# Shaping a minibinder for adenosylcobinamide kinase

Adenosylcobinamide kinase is a bacterial enzyme of coenzyme B12 biosynthesis. The site considered here spans an exposed loop, a charged stretch of helix, and a largely hydrophobic pair of strands with the turn between them.

Target sequence: MKLIIGGAYNGKLNYVKETLRVVDEDICYIQDTLDLSKSVLYGIHHFIYHNALNGISSLPFFEEHLDDLKTKVIVCDEISSGIVPLKKEERFYREEVGRILQFLSRESNSIIRIFCGIEVVLKDE

The binder has 67 residues and meets the site with two helices.

Starting sequence: SAELQEIIRSIRSQIAGTERFLRIVQKAAANPKNSKERARKLNDAIAELKKQLRQLRQQLREALAQQ

This is the structural model for those sequences.
Amino acid sequence: MKLIIGGAYNGKLNYVKETLRVVDEDICYIQDTLDLSKSVLYGIHHFIYHNALNGISSLPFFEEHLDDLKTKVIVCDEISSGIVPLKKEERFYREEVGRILQFLSRESNSIIRIFCGIEVVLKDE
Amino acid sequence: SAELQEIIRSIRSQIAGTERFLRIVQKAAANPKNSKERARKLNDAIAELKKQLRQLRQQLREALAQQ
């Protein structure tokens, strides 16, 4: 499993398309649900946010579907940049993203963070 | 309050994560094989992470003052 993390408009999609050479038809552009038939899951934070609005933890979903996810490229926005939000709902969402990224990081053999226009390798096994 | 303690815990966790990432970027910046352009971008990233740490540490001080 490959995990790609970075802020919005920081080149995550360009990395997927140009460096990993993935075509659009292989990408699930997530809005609220996941298409597990796709090899790239782009924007898992949107799925997590959708569930968080309904008071639902997304971590059990990722744990249950781990076998399907192990062959994929997973792309997530960096939600935790900057100061910590004061609103409880925003902290719940942020903590959910954090827990899920921690889980996925343990299960990934490649982790890249795109930060300030640069690709930083966090894990390469 | 319980909510304030959760906020303090979240700020401390974020500081720790940012410090870990800063160490990774600093190590990458020390690589003598870096191109001039890559070295410049890594130094910019270090400066940004240090700025984020200053902001988080100020946020922690303000939250602790409310206890």
């Amino acid at each position: 499993m490959k995990l790609i993390i970075g802020g919005a408009y920081n080149g995550k999609l360009n990395y997927v398309k140009e460096t990993l050479r993935v075509v659009d038809e292989d990408i699930c552009y997530i809005q609220d649900t996941l298409d597990l038939s796709k090899s790239v899951l782009y924007g898992i934070h949107h799925f997590i946010y959708h569930n968080a609005l309904n008071g639902i933890s997304s971590l059990p979903f990722f744990e249950e579907h781990l076998d399907d996810l192990k062959t994929k490229v997973i792309v997530c926005d960096e939600i935790s940049s900057g100061i910590v939000p004061l609103k409880k709902e925003e902290r719940f969402y942020r903590e959910e993203v954090g827990r899920i990224l921690q889980f996925l990081s343990r299960e990934s053999n490649s982790i890249i963070r795109i930060f300030c226009g640069i690709e930083v390798v966090l894990k390469d096994e | 309050s319980a909510e304030l303690q959760e906020i303090i815990r979240s700020i401390r966790s974020q500081i720790a994560g940012t410090e870990r990432f800063l160490r990774i970027v600093q190590k990458a910046a020390a690589n003598p094989k870096n191109s001039k352009e890559r070295a410049r971008k890594l130094n910019d990233a270090i400066a940004e992470l240090k700025k984020q740490l200053r902001q988080l540490r100020q946020q922690l001080r303000e939250a602790l003052a409310q206890q």

All structures and effects on binding described here come from computation, not measurement. Mutations are always in the binder, and every residue numbered 79 or higher is the target's. Each design is built on, and compared with, the best design so far.

## 1. Gln14Met/Phe21Tyr/Leu49Ile

In the binder's first helix, Gln14 hydrogen-bonds to the target's Ser80 backbone and Arg94, while Phe21 lies against Arg113, Phe115, Val120 and Leu122. Leu49, in the second helix, also meets Phe115. What happens when all three change?

The modelled interface deteriorates sharply, and no reliable binding pose emerges. Methionine cannot reproduce glutamine's hydrogen bonds, and tyrosine's hydroxyl may not suit the hydrophobic strands, but the effects cannot be separated. The starting design stays.

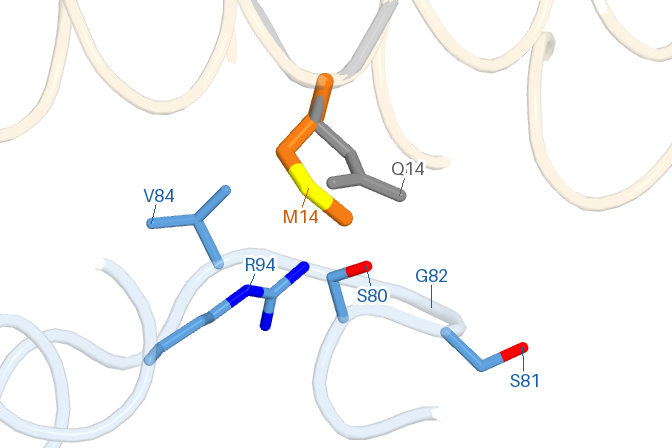
Gln14Met, overlaid on the earlier pose near target Ser80 and Arg94, with the old side chain gray, the new one orange and target residues blue. The close-ups each come from a single predicted structure, whose polar contacts are dashed; the text counts only contacts that most of the models share.

## 2. Ser10Leu/Ser13Arg/Gln14Arg

Ser10 touches target Val84 and hydrogen-bonds to Glu95, Ser13 has no lasting partner, and Gln14 links Ser80 and Arg94. How do a leucine and two arginines fare here?

The combination is predicted to improve binding and becomes the best design so far. Leu10 rests against Val84 and Glu95, and both arginines form salt bridges with Glu95. Arg14 also hydrogen-bonds to the loop backbone at Ser80, Gly82 and Ile83. Arginine can donate to several carbonyls at once, and these gains probably outweigh binder Ile7's lost contact with Leu86.

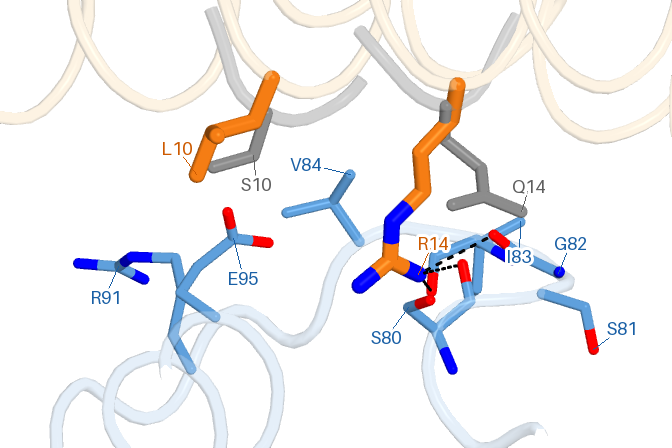
Gln14Arg and Ser10Leu beside target Ser80, Gly82, Ile83, Val84 and Glu95.

## 3. Arg38Glu/Leu42Phe

In the second helix, Arg38 grazes target Ile118 and Glu119, and Leu42 leans on Ile118. Do a reversed charge and an aromatic ring matter?

Predicted binding is essentially unchanged, and neither mutation is kept. Glu38 has no stable partner and Phe42 still meets Ile118, suggesting that little is lost or gained.

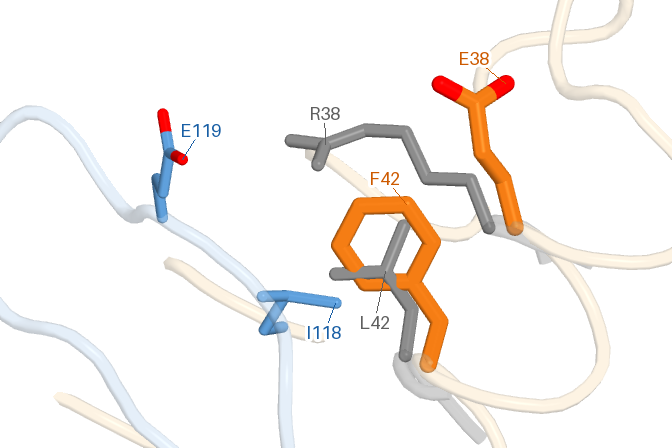
Leu42Phe and Arg38Glu near target Ile118 and Glu119.

## 4. Ala45Ile/Glu48Asp

Ala45 and Glu48, in the second helix, both sit against target Phe115 and Cys116. What if the first grows and the second shortens?

The design underperforms badly in silico and is dropped, with no dependable placement on the target. Branched isoleucine may crowd a space that fits alanine, though aspartate's shorter reach could contribute.

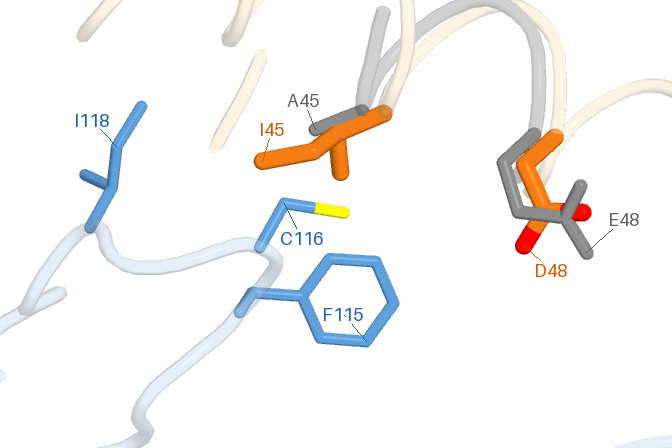
Ala45Ile/Glu48Asp with target Phe115, Cys116 and Ile118.

## 5. Arg14Leu/Lys41Met

Arg14 bonds to the target's loop backbone and Glu95, while Lys41 lies along Ile118. Can hydrophobic side chains do these jobs?

The pair is predicted to impair binding severely and is discarded. The pose is too uncertain to show contacts, but leucine's inability to make arginine's polar bonds is a plausible cause.

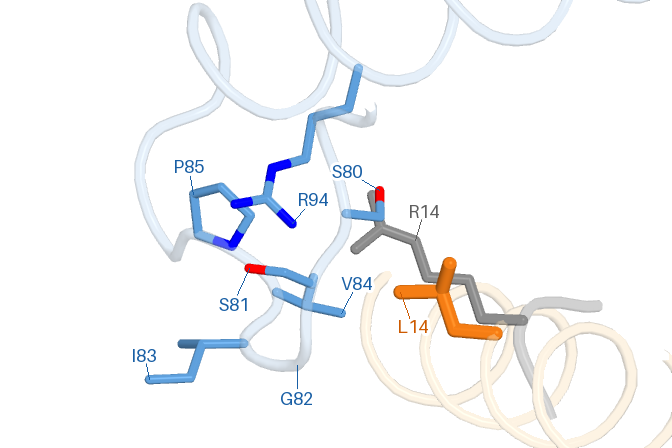
Arg14Leu beside the target loop from Ser80 to Pro85, and Arg94.

## 6. Ile11Thr/Leu42Ile

Ile11 presses against target Val84, and Leu42 against Ile118. What follows from a smaller, polar residue at the first position and an isomer at the second?

The modelled interface improves, and both mutations carry forward. Thr11 only brushes Val84, Ile42 retains Ile118, and binder Glu6 regains a salt bridge with Arg91 seen in the starting design. That bridge may help, but contacts at the mutated positions do not explain the gain.

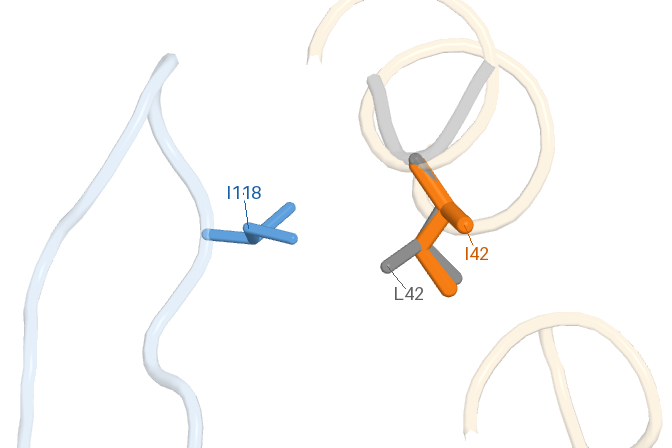
Leu42Ile next to target Ile118.

## 7. Arg14Leu/Glu48Ser

Arg14 now touches target Ser80 and Val84 and bonds to the Gly82 and Ile83 backbone, close to the like charge of Arg94. Glu48 covers Phe115 and Cys116. What comes of removing both binder charges?

The design underperforms by a wide margin in silico and is set aside. Leu14 keeps only Ser80, Ser48 keeps only Phe115, and binder Leu56 loses Gly82. The missing contacts probably cost more than any relief from charge repulsion.

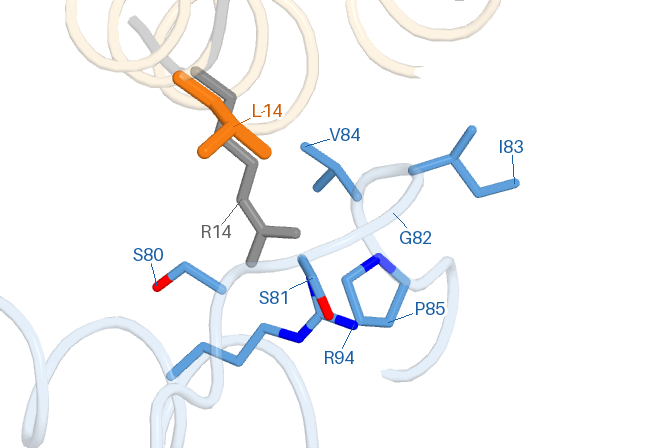
Arg14Leu with target Ser80, Gly82, Ile83, Val84 and Arg94.

## 8. Arg13Glu/Ala45Asp/Leu56Pro

Arg13 pairs with target Glu95, Ala45 faces Phe115 and Cys116, and Leu56 contacts Gly82. How does the binder respond to two acids and a proline?

The modelled interface deteriorates drastically, leaving no credible pose, and nothing is kept. Any of the three could be responsible: Glu13 may repel Glu95, Asp45 brings charge to a hydrophobic surface, and proline tends to break helices.

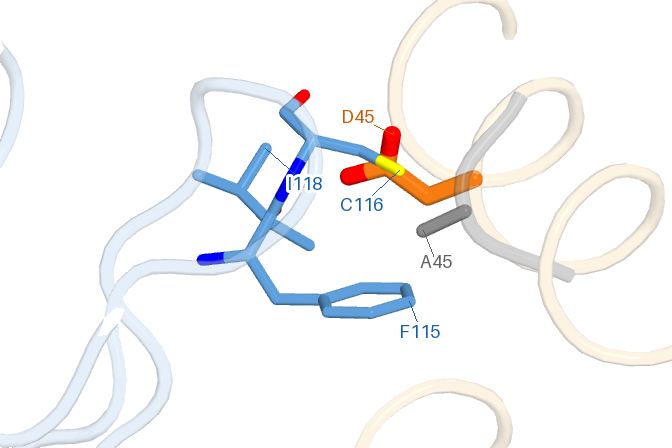
Ala45Asp, overlaid on the earlier pose near target Phe115, Cys116 and Ile118.

## 9. Ile7Val/Leu10Phe/Arg14Val

Ile7 rests on target Arg91, Leu10 meets Val84 and Glu95, and Arg14 bonds to the loop. Does a different hydrophobic face suit the first helix?

These mutations are predicted to impair binding and are not retained. Val7 and Val14 scarcely reach Arg91 and Ser80 respectively, and Phe10 moves to Arg94. Binder Glu3 and Leu56 also lose packing. The valines seem too short, and Val14 has no side-chain donor for the loop.

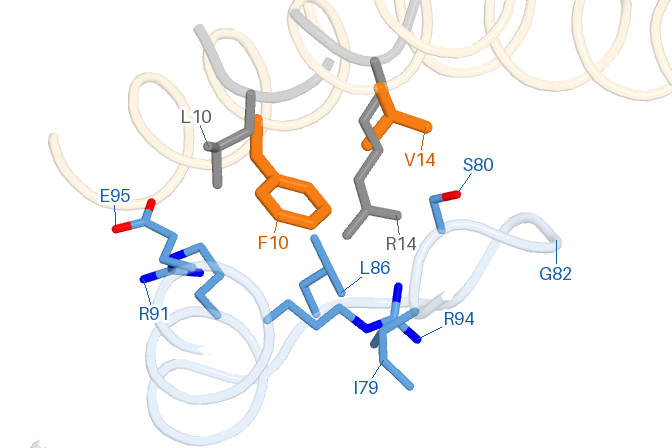
Arg14Val and Leu10Phe among target Ser80, Gly82, Arg91, Arg94 and Glu95.

## 10. Lys41Tyr/Gln55Arg

Lys41 lies across target Gly117 and Ile118, while Gln55, further along the second helix, skims Ile83. What do larger side chains bring?

The design underperforms in silico and is dropped. Tyr41 contacts only Ile118, Arg55 remains marginal, and binder Leu56 loses Gly82. A rigid ring may follow the target's turn less well than flexible lysine.

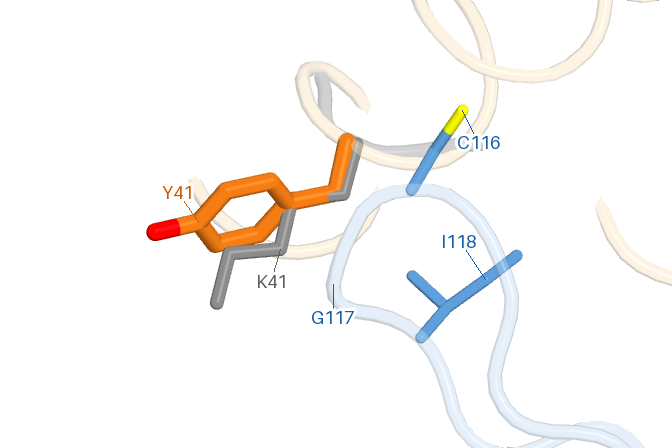
Lys41Tyr beside target Cys116, Gly117 and Ile118.

## 11. Thr11Leu/Arg13Ser/Arg14Gln

Thr11 lightly contacts target Val84, Arg13 pairs with Glu95, and Arg14 holds the loop backbone. What if position 11 grows while the arginines revert?

The modelled interface deteriorates, so the best design so far stands. Leu11 does settle against Val84, but binder Gln59 loses its packing there. Ser13 has no stable partner, and Gln14 bonds to Arg94 instead of the loop. The added bulk apparently cannot replace the arginines' polar bonds.

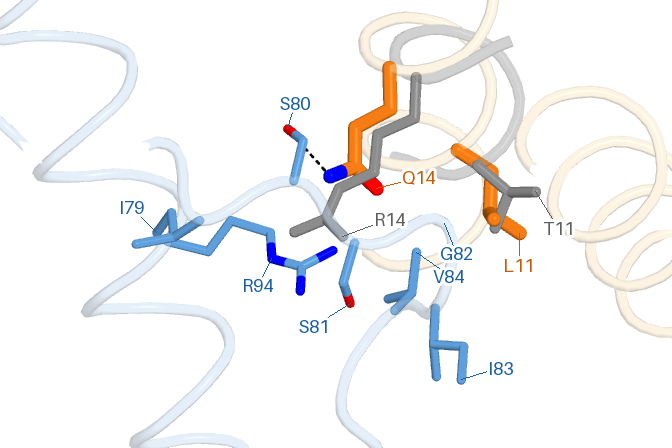
Arg14Gln and Thr11Leu with target Ser80, Gly82, Ile83, Val84 and Arg94.

## 12. Ile7Glu/Asp44Tyr

Ile7 lies against target Arg91, and Asp44 just reaches Cys116. How does an acid near that arginine fare, together with a ring near the cysteine?

The pair is predicted to impair binding greatly and is discarded. Tyr44 meets Cys116 and binder Arg14 gains a bond to the Ser81 backbone, but Glu7 finds no lasting contact. Binder Glu3 and Glu6 both lose their salt bridges to Arg91, suggesting that Ile7 helps position it in a way another acid cannot.

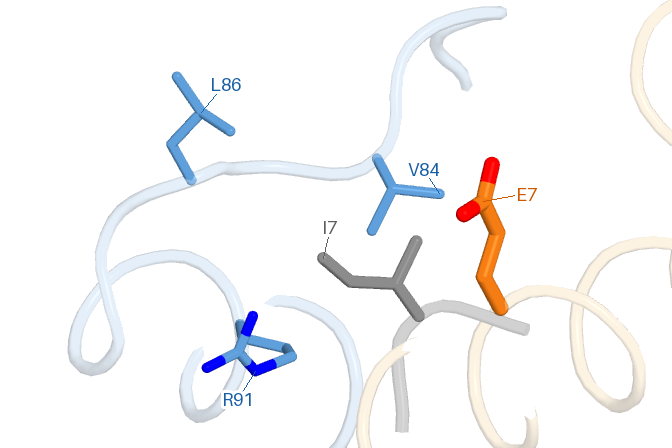
Ile7Glu near target Val84, Leu86 and Arg91.

## 13. Leu10Asp/Arg13Ser

Leu10 covers target Val84 and Glu95, and Arg13 offsets the charge of Glu95. What happens when this patch turns acidic?

The design underperforms in silico and is not kept. Neither new residue holds a contact. Binder Glu6 and Ile7 disengage from Arg91, Glu6 ends up near Glu95, and Arg14 loses its bond to Ile83. Repulsion from Glu95 and lost packing may together unsettle the helix.

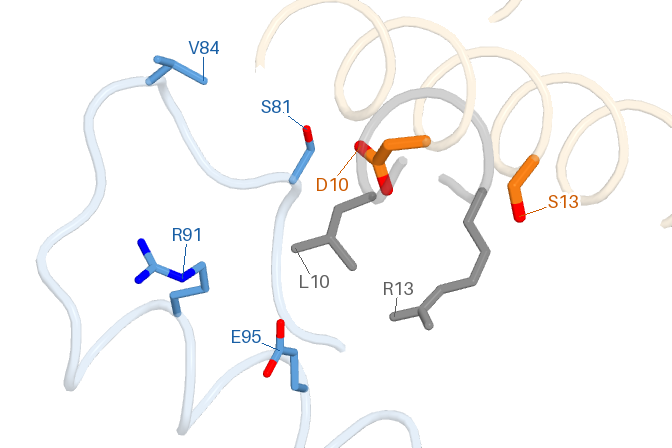
Leu10Asp/Arg13Ser facing target Val84, Arg91 and Glu95.

## 14. Leu10Val/Arg14Phe/Asp44Asn

Leu10 touches target Val84 and Glu95, Arg14 both lies against the loop and bonds to it, and Asp44 grazes Cys116. Can a ring stand in for arginine alongside two conservative mutations?

The modelled interface deteriorates steeply, and the design is dropped. Val10 and Asn44 preserve their predecessors' contacts, and Phe14 still meets Ser80 and Val84. The backbone hydrogen bonds are what disappear, making them the likeliest explanation.

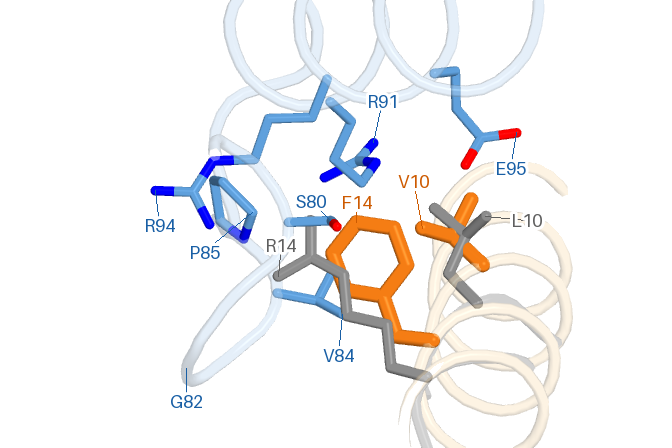
Arg14Phe and Leu10Val with target Ser80, Gly82, Val84 and Glu95.

## 15. Glu6Tyr/Leu10Asp/Phe21Asp

Glu6 pairs with target Arg91, Leu10 meets Val84 and Glu95, and Phe21 nestles among Arg113, Phe115, Val120 and Leu122. What if the acid becomes aromatic and both hydrophobic residues become acids?

This is predicted to impair binding severely, with no trustworthy pose, and nothing carries forward. Aspartate is costly to bury and probably suits neither hydrophobic contact, while tyrosine cannot form the salt bridge.

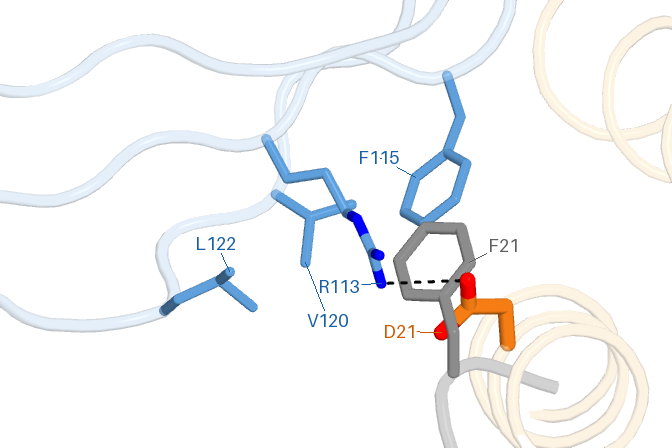
Phe21Asp among target Arg113, Phe115, Val120 and Leu122.

## 16. Leu10Ala/Thr11Ile/Arg13Ser

Leu10 spans target Val84 and Glu95, Thr11 brushes Val84, and Arg13 pairs with Glu95. Can bulk move from position 10 to 11 while position 13 loses its charge?

The design underperforms in silico and is set aside. Ala10 and Ile11 both contact Val84, but none of the new residues engages Glu95, and binder Glu3 loses packing against Arg91. Letting go of Glu95 is a likely cost.

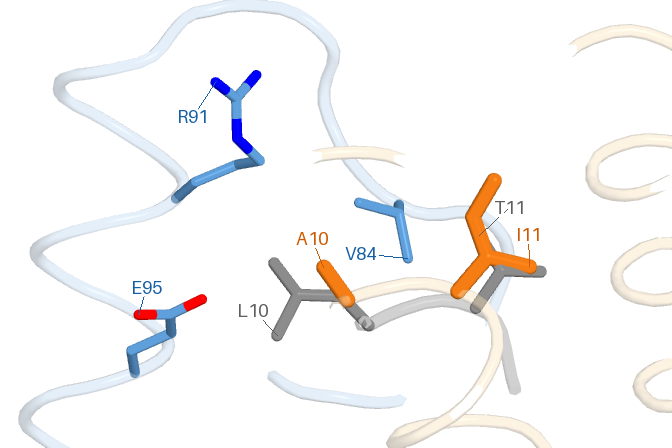
Leu10Ala and Thr11Ile near target Val84, Arg91 and Glu95.

## 17. Ala45Ile/Glu48Asp

Ala45 and Glu48 still face target Phe115 and Cys116. Does this pair behave differently now that the binder carries Thr11 and Ile42?

Again the modelled interface deteriorates sharply, no convincing pose appears, and the pair is discarded. The repeat supports a tight fit here without revealing which mutation disturbs it.

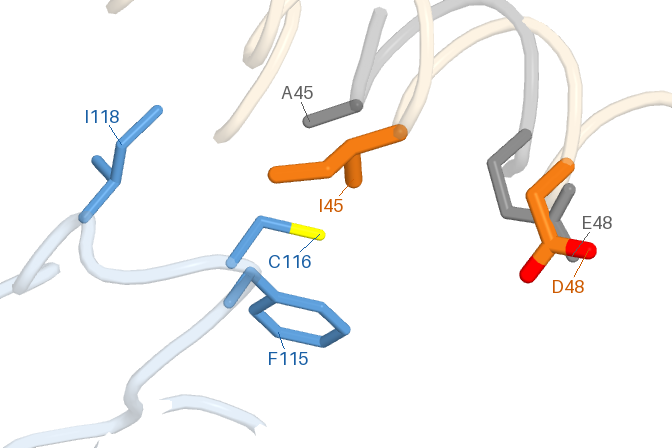
Ala45Ile/Glu48Asp beside target Phe115, Cys116 and Ile118.

## 18. Ala28Glu/Gln59Ala

Ala28, in the first helix, has no regular target contact. Gln59, in the second, touches target Ile83 and Val84 and hydrogen-bonds to the Val84 backbone. What results from charging one and trimming the other?

The design outperforms the best design so far in silico and replaces it. Glu28 finds no partner and Ala59 merely skims Ile83, but binder Arg14 recovers its salt bridge with Glu95 and no longer crowds Arg94. A smaller residue at 59 may let the loop and Arg14 settle differently, although neither mutation is tested alone.

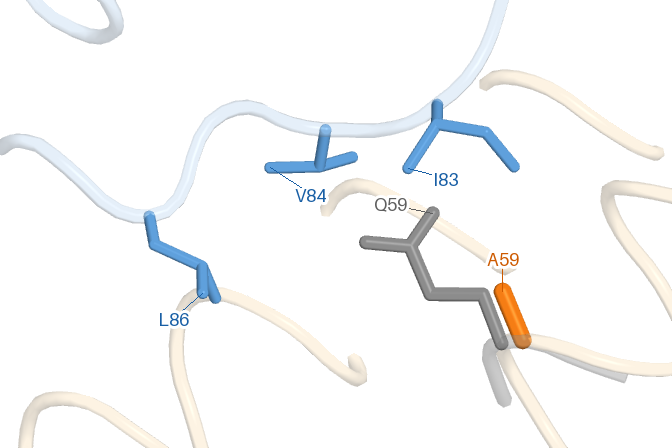
Gln59Ala near target Ile83, Val84 and Leu86.

## 19. Lys41Asn/Asp44Trp

Lys41 covers target Gly117 and Ile118, while Asp44 hardly reaches Cys116. What does a short amide paired with a large ring do?

Predicted binding stays about level, and the mutations are not adopted. Trp44 rests on Cys116, while Asn41 keeps Ile118 but loses Gly117, so gain and loss may cancel.

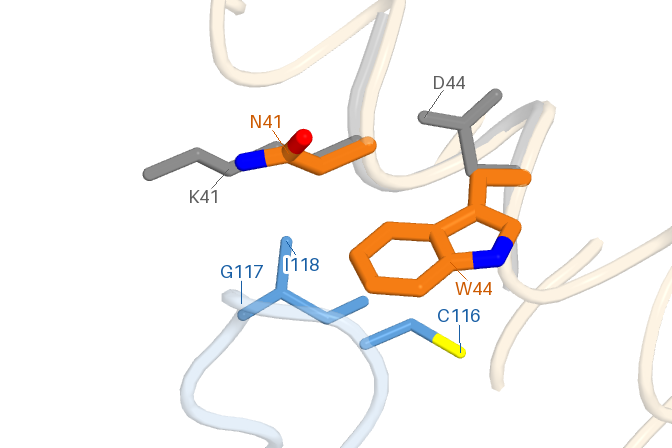
Lys41Asn/Asp44Trp along target Cys116, Gly117 and Ile118.

## What this target wants from a binder

The best overall is design 18, which far outperforms the starting design in silico and has a confidently predicted interface. It carries Ser10Leu/Ile11Thr/Ser13Arg/Gln14Arg/Ala28Glu/Leu42Ile/Gln59Ala.

Final sequence: SAELQEIIRLTRRRIAGTERFLRIVQKEAANPKNSKERARKINDAIAELKKQLRQLRQALREALAQQ

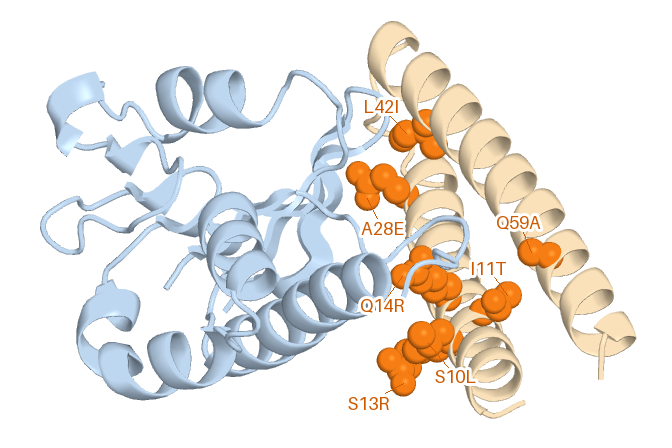
The final complex, with the target pale blue, the binder pale orange and side chains that differ from the start as orange spheres.

At the target's loop, the predictions favor arginine at binder position 14, donating hydrogen bonds to the backbone of Ser80, Gly82 and Ile83. Every design that replaces it underperforms, although each carries other mutations too. Along the target's helix they favor matched charges beside hydrophobic support: Arg13 and Arg14 toward Glu95, Glu3 and Glu6 toward Arg91, and Ile7 and Leu10 around Val84.

On the target's strands and turn, they favor keeping aromatic Phe21, small Ala45, long Glu48 and hydrophobic Leu49 around Phe115, with Ile24 on Leu122. Position 42 reaches Ile118 as leucine, isoleucine or phenylalanine, and positions 11 and 59 can be small.

The models argue against hydrophobic residues at 14, acids at 7, 10, 21 or 45, enlarging 45 while shortening 48, and proline within the second helix. Because all mutations were tried in groups, these single-position preferences remain inferences.